Sequence variants of a minibinder against acyl-coenzyme A thioesterase 13

The target was acyl-coenzyme A thioesterase 13 from Mesangiospermae.

Target sequence: MDDSKIQESRRSLEGKSKGTMGTAVETSSSEGLQILQAHQGFFRCHFVVPDHLLDQHGNWHAGAIATLIDIVGAAAVYSIAGHAQASVDFTVSFFSTAKFQEEIEIEAKVVGGQGNLIAFVVEIIRKSSGELIAIGKQWTTTKPQARSSRL

Starting binder sequence: STVRLDKVPRTLSEALAYFLEAIDQVPQARDAIESVLEAKPEARIAVTESEDPNGVKSWRLRVEFRSLGGELIVAVADADDKGLDLKVTVS

Predicted starting complex, target first:
């Protein structure tokens, strides 16, 4: 059976990284991202922290980390679903920082699914030590939630 | 403190970027977020996505953290086809 969903997902993620697909924010946050492994429901990537993504203290900006988690996690979901899904809930927990030119491993896994729901977890790991930098978790769906009242 | 951005996100990633851009306009919140990364305290960003019957997407974004000075800072934003509105409270 042709597993075109994985290849389509890989192409989409590569396009975001190279600026041929997606948004400027996605491209800026993922420039230089390398996909090391891609299987159904799983992506493992390598990334080197560039200087343009640092905050004023020289730390890898939290927004860039969160964006990277979202797009790599979405690739893992896409490799199963065959299409993009809406986010239901997304959380990122930060445990550490990373500096200019540090090497990062990113591992995204689908961890559950029921009906139209698919969940992923992404771990951001400092390659040199194995230290966990951040974890992102997201539930996705084909049926987006009804909107709450605005603030 | 409140902030308004006339930027309409198309994706969760854009909503996150605009959320953090709006937080940068509130110095107390910006400084606290950057300090969190240096001090290695756990911080969480939560986002929910919704869609109305007309297919218009919206996001609610929230981050809560404690500054090094002990203040609790909560930033909440709504983002949709009308742009992003941020509310920051400090206690």
């Amino acid at each position: 059976m042709d597993d075109s969903k994985i290849q389509e997902s890989r192409r989409s993620l590569e396009g975001k990284s190279k600026g041929t697909m997606g948004t400027a924010v996605e491209t800026s946050s993922s420039e230089g991202l390398q996909i090391l492994q891609a299987h159904q429901g799983f992506f493992r990537c390598h990334f080197v922290v560039p200087d343009h993504l640092l905050d004023q203290h020289g730390n890898w900006h939290a927004g860039a980390i969160a964006t990277l988690i979202d797009i790599v996690g979405a690739a893992a979901v896409y490799s199963i679903a065959g299409h993009a899904q809406a986010s239901v809930d997304f959380t990122v927990s930060f445990f550490s920082t990373a500096k200019f030119q540090e090497e990062i491993e990113i591992e995204a896994k689908v961890v559950g699914g029921q009906g139209n729901l698919i969940a992923f977890v992404v771990e951001i790991i400092r390659k040199s030590s194995g230290e966990l930098i951040a974890i992102g978790k997201q539930w996705t769906t084909t049926k987006p939630q009804a909107r709450s009242s605005r603030l | 403190s409140t902030v308004r951005l006339d930027k309409v996100p198309r994706t969760l990633s854009e909503a996150l970027a605009y959320f953090l851009e709006a937080i940068d306009q509130v110095p107390q919140a910006r400084d606290a977020i950057e300090s969190v990364l240096e001090a290695k305290p756990e911080a969480r960003i939560a986002v929910t996505e919704s869609e109305d019957p007309n297919g218009v997407k919206s996001w609610r974004l929230r981050v809560e953290f404690r500054s090094l000075g002990g203040e609790l800072i909560v930033a909440v934003a709504d983002a949709d086809d009308k742009g992003l509105d941020l509310k920051v409270t400090v206690s």

All structures and binding changes described here were predicted computationally, not observed in experiments.

The first variant combined L12R and A79Q. Binder L12, in helix 1, lay against target D70 and F90, while A79, in strand 4, grazed target R150. Predicted affinity came out behind that of the starting design, and no reliable bound structure emerged. Burying a charge beside an aromatic ring may have been costly, although the mutations were not tested separately.

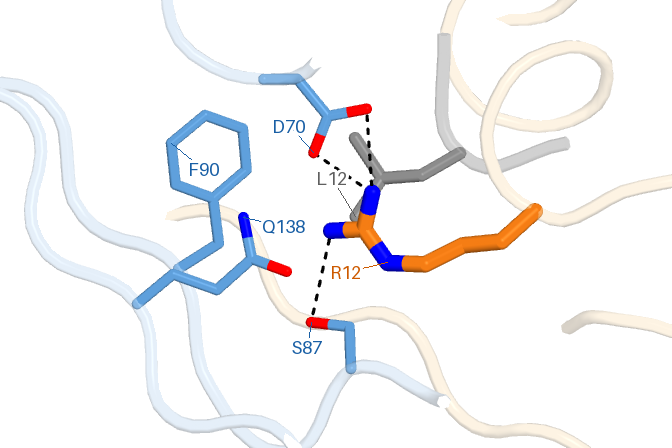
L12R near target D70, S87, F90 and Q138, with the old side chain in gray, the new one in orange and target residues in blue. Dashes in these pictures mark polar contacts in a single prediction; a bond that most other predictions lack is treated as absent in the text.

S13R and S58E replaced two binder serines. S13, in helix 1, touched target E26 and hydrogen-bonded to target D70, and S58, in strand 3, rested against target R147. The predicted binding outlook was negative. The binder could not be placed with confidence. Both new charges complemented nearby target residues, so the difficulty may have been side-chain size.

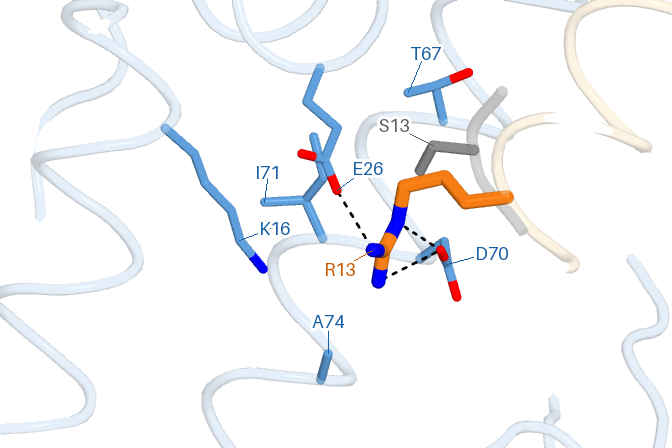
S13R among target K16, E26, T67, D70, I71 and A74.

T11N changed a binder loop residue that brushed target T23 and E26, and the accompanying R44Y changed a strand 2 residue lying over target T91 and S93. The expected effect was neither stronger nor weaker binding, and the starting design was retained. N11 hydrogen-bonded to target E26, but Y44 kept only target T91, and binder R60 and D78 lost interactions with target L151. These changes may have offset one another.

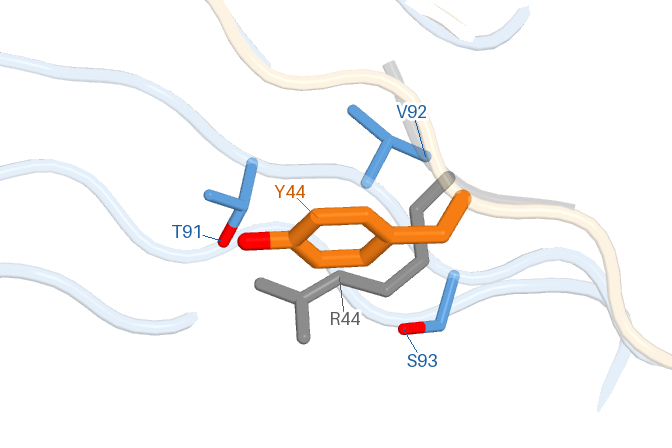
R44Y beside target T91, V92 and S93.

S50T was paired with L84A. Binder S50, in strand 2, hydrogen-bonded to the backbone of target A146 and touched target R147, whereas L84, in strand 5, had no persistent target contact. The pair was predicted to make the binder less potent. Without a dependable model of the complex, poor accommodation of the branched threonine could not be distinguished from damage to the binder's own packing.

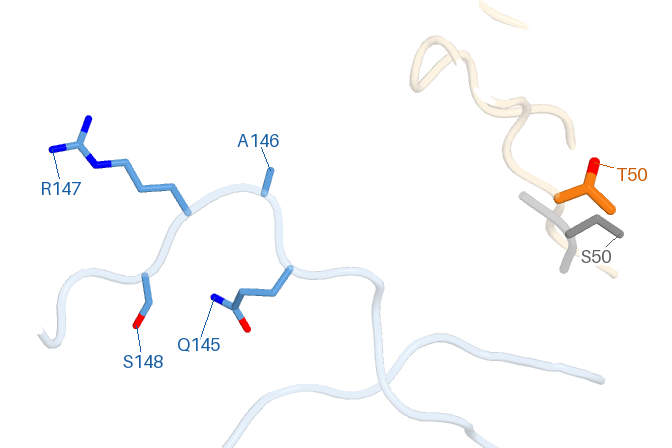
S50T beside target Q145, A146, R147 and S148.

L12M and D80W altered the binder leucine contacting target D70 and F90 and a loop aspartate that formed salt bridges with target R147 and R150. Computed affinity fell behind that of the starting design. The bound arrangement was uncertain, but removing an acid from between two arginines was a plausible cause, and the methionine may also have contributed.

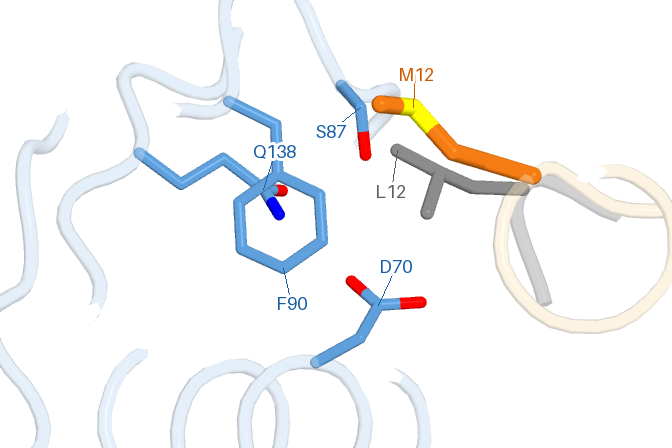
L12M near target D70, S87, F90 and Q138.

S50Q and S58Q lengthened the two binder serines that lay against target R147. The predicted outlook for binding was unfavorable, and the variant yielded no trustworthy pose. As with the earlier replacements of these serines, there may have been too little room along the target's C-terminal loop.

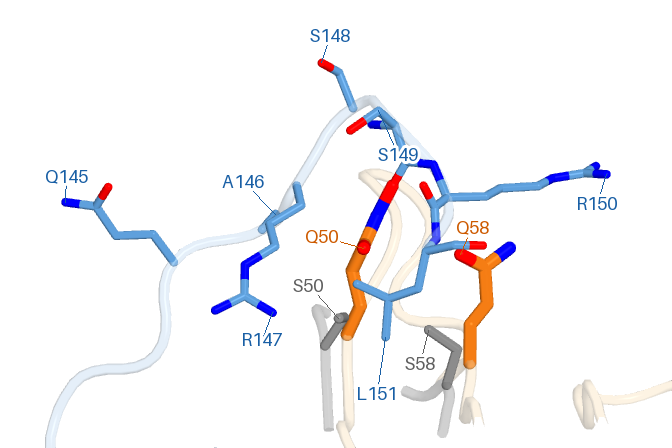
S50Q and S58Q along target residues Q145 to L151.

R4K was combined with E34S. Binder R4, in strand 1, sat near the like-charged target R150. Binder E34, in helix 2, contacted target D55, Q56 and H57, hydrogen-bonding to the glutamine but placing one acid beside another. The predicted effect was stronger binding, and this became the best design so far. K4 made no lasting target contact, and S34 touched and hydrogen-bonded to target H57, which binder E38 no longer reached. Relief of charge repulsion at either site could explain the gain.

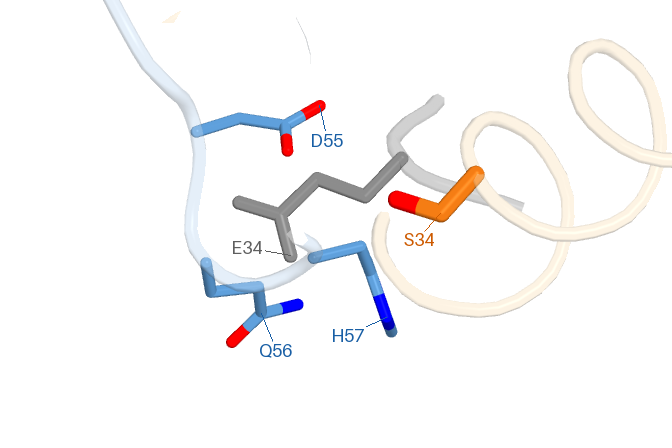
E34S beside target D55, Q56 and H57.

On that background, D52L and S58D shifted an acid from binder strand 2 to strand 3. Both original residues touched target R147, and D52 formed a salt bridge with it. The variant was expected to bind less potently. L52 still lay against the arginine, D58 took over the salt bridge, and binder K40 gained contact with target S96. The placement of the charge may therefore have mattered as well as its presence.

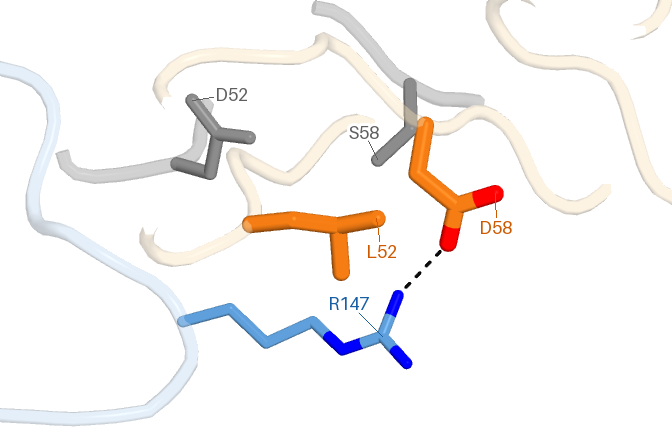
D52L and S58D around target R147.

L20F was made together with K40R. Binder L20, in helix 1, contacted target H61, and the loop residue K40 only skimmed target F95. Modelled affinity came out ahead of the best design so far, and both mutations were carried forward. F20 covered target H61, A62 and G63, while R40 had no stable partner. Binder D24 gained a hydrogen bond to target H61 and binder L37 reached target A62 and T97, although binder E42 left target F95. The flat ring plausibly suited the shallow surface offered by alanine and glycine, but its effect was not isolated.

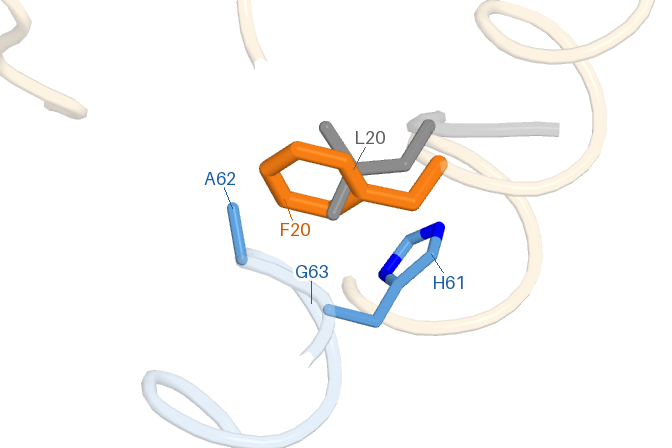
L20F against target H61, A62 and G63.

I45L and T48R both lay in binder strand 2. I45 paired its backbone with target V92 and contacted target V92 and F94, while T48 lightly touched target V88 and D89. The computed binding outlook was negative. L45 kept the pairing but lost target F94, and R48 remained marginal despite the nearby acid. Binder helix 2 gained hydrogen bonds, whereas strand 2 lost interactions with target T91 and S87, suggesting a less well seated strand.

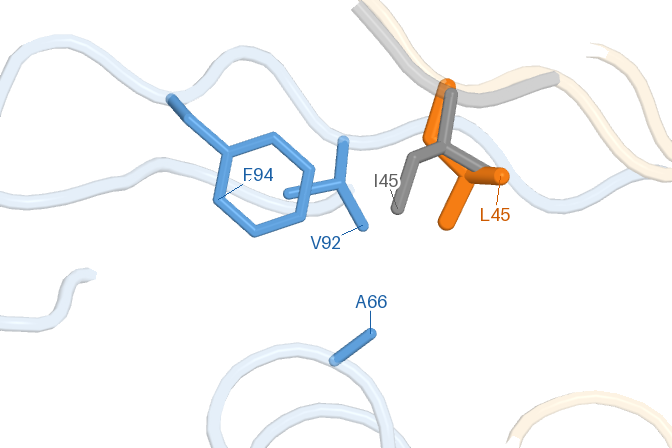
I45L near target A66, V92 and F94.

R40K restored lysine at a binder position lacking steady contacts, alongside R44E at a position touching target T91. Binding was predicted to become neither stronger nor weaker, and neither mutation was kept. K40 formed a salt bridge with target E131, and E44 hydrogen-bonded to target S93. Such polar contacts may barely repay the cost of displacing water.

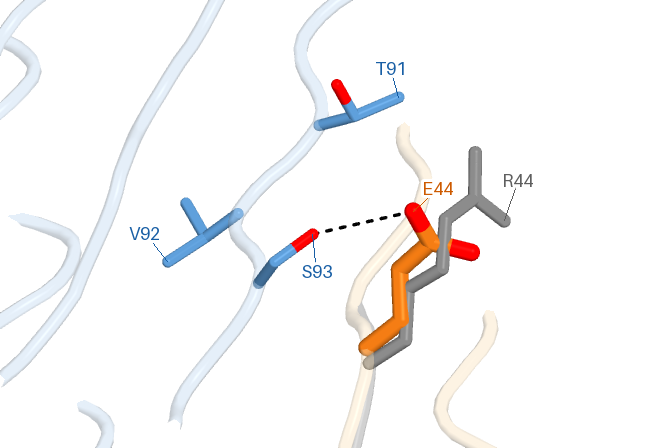
R44E beside target T91, V92 and S93.

D24N changed the binder helix 1 residue hydrogen-bonded to target H61, and E51W changed a strand 2 residue that had no persistent contact in this background. Together they were predicted to render the binder less potent. Neither new residue engaged the target steadily, and binder F20 also lost target H61. Loosening around that histidine was a possible cause, though a penalty from the bulky tryptophan could not be excluded.

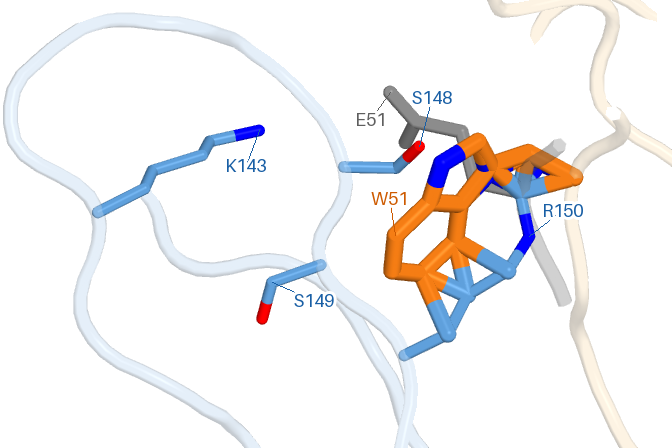
E51W near target K143, S148, S149 and R150.

D31E and L37F were introduced in binder helix 2. D31 hydrogen-bonded to target Q56 and touched target H57, while L37 lay against target A62, F94 and T97. Predicted affinity exceeded that of the best design so far, and both mutations were retained. E31 hydrogen-bonded to target H57, and F37 rested on target S96 and T97. Other binder residues gained contacts, including S34 with target N59, while binder E38 and P41 lost some. The longer reach of glutamate, the broader face of phenylalanine, or both may have suited these target loops.

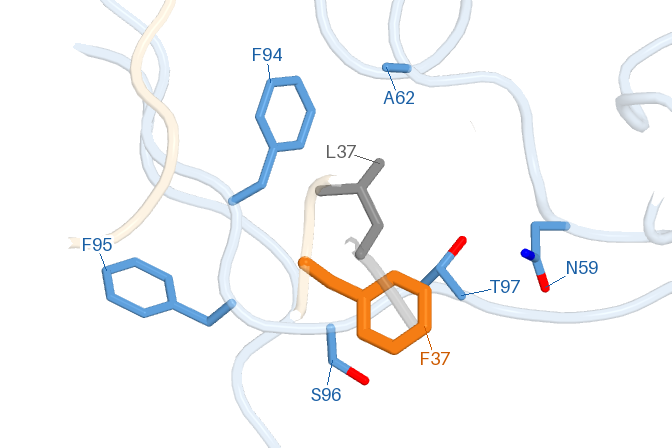
L37F among target N59, A62, F94, F95, S96 and T97.

I45L was then tested alone, again replacing the binder isoleucine against target V92 and F94. The predicted binding outlook was neutral, and the mutation was not adopted. L45 preserved the backbone pairing and lost target F94, which binder A43 now touched, perhaps in compensation. This tolerance pointed to T48R in the earlier decline, although the backgrounds differed.

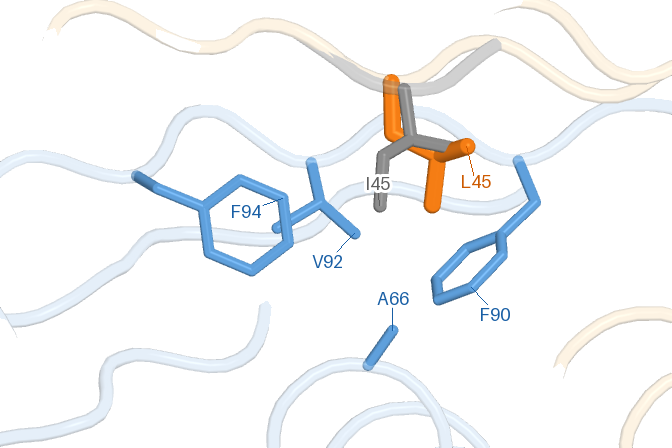
I45L near target A66, F90, V92 and F94.

F37L and R40K returned two binder positions to their starting identities. F37 had contacted target S96 and T97, and R40 had no regular partner. The predicted effect was weaker binding. L37 touched target F94 and T97, and K40 grazed target F95. Because R40K had also appeared in a neutral variant, loss of the aromatic ring was the more probable cause.

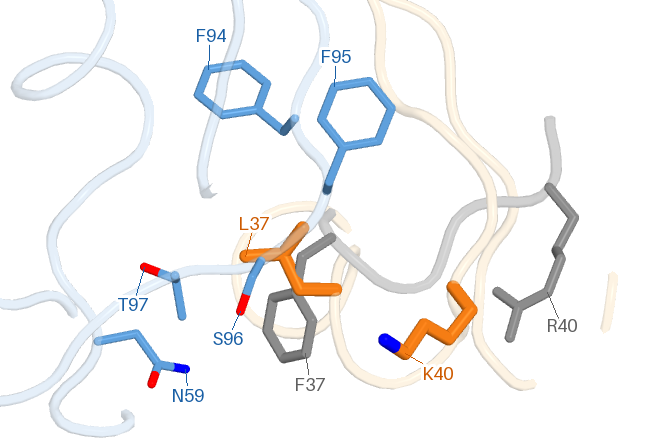
F37L and R40K near target N59, F94, F95, S96 and T97.

I45V shortened the binder side chain lying against target V92 and F94. It was predicted to make the binder more potent and was carried forward. V45 retained the backbone hydrogen bond to target V92 and the contact with target F94, but no longer packed against the former. The contacts alone did not explain the gain. Valine keeps the strand-favoring β-branching that leucine lacks, and may have fitted more easily than isoleucine.

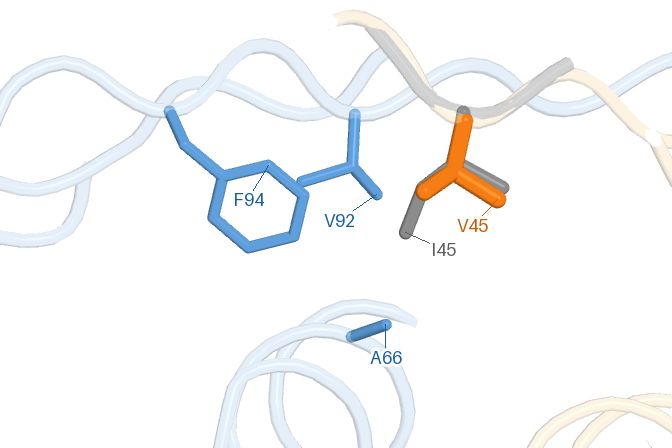
I45V near target A66, V92 and F94.

P41L replaced a binder loop proline that made no sustained target contact. Computed affinity came out far behind the best design so far. L41 only brushed target F94 and F95, and contacts along helix 2 were rearranged: binder E31 lost its packing against target H57, binder V36 left target F94, and binder F37 exchanged target N59 for A62 and F94. The rigid proline probably helped to position helix 2 relative to strand 2.

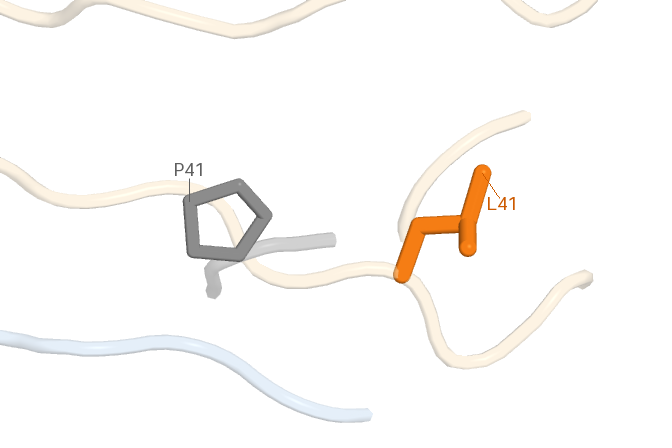
P41L, with the old binder superimposed on the new pose and no target residue near enough to be drawn.

R60N changed a binder strand 3 residue that lay against target L151. The predicted outlook for binding was strongly negative. N60 had no lasting target contact, presumably because asparagine lacks the long aliphatic stretch with which arginine can reach a leucine. That loss may not fully account for so large an effect.

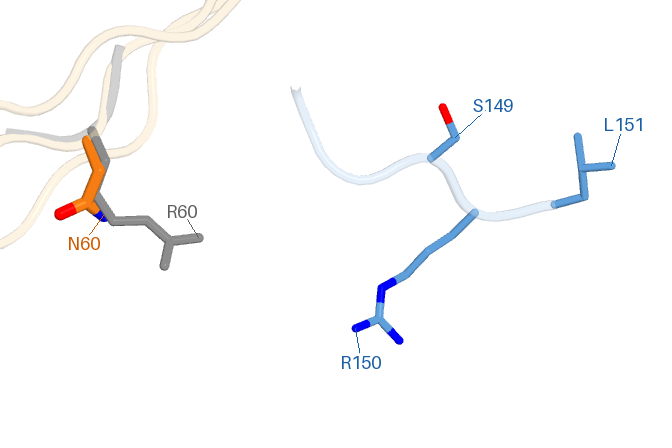
R60N near target S149, R150 and L151.

The best design overall carried R4K, L20F, D31E, E34S, L37F, K40R and I45V. It was predicted to bind far better than the starting design, and its interface was modelled with confidence.

Final binder sequence: STVKLDKVPRTLSEALAYFFEAIDQVPQAREAISSVFEARPEARVAVTESEDPNGVKSWRLRVEFRSLGGELIVAVADADDKGLDLKVTVS

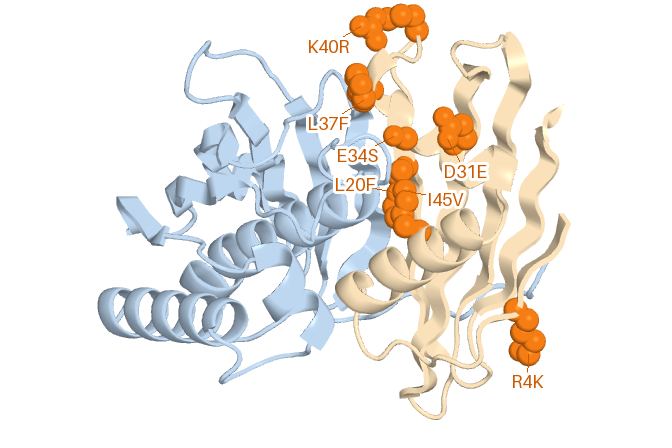
The final complex, with the target in pale blue, the binder in pale orange and side chains that differ from the start as orange spheres.

Overall, the predictions favored a binder whose strand 2 and preceding loop paired with target F94, V92, F90 and V88 through the backbones of A43, V45, V47 and E49, with valine preferred at position 45. In helix 1, the favored design placed L12 against target F90, a small polar S13 at target D70, and aromatic F20 and acidic D24 at target H61. Helix 2 offered E31 and an uncharged S34 to the target loop from D55 to N59, and aromatic F37 to target S96 and T97. The target's C-terminal loop was best matched by binder acids D52, D80 and D85 for its arginines, small serines at 50 and 58, and the long R60 for its terminal leucine. Many of these preferences rested on paired mutations. The predictions argued against facing like charges, enlarging the interface serines or displacing those acids, and most clearly against giving up binder P41 or shortening binder R60.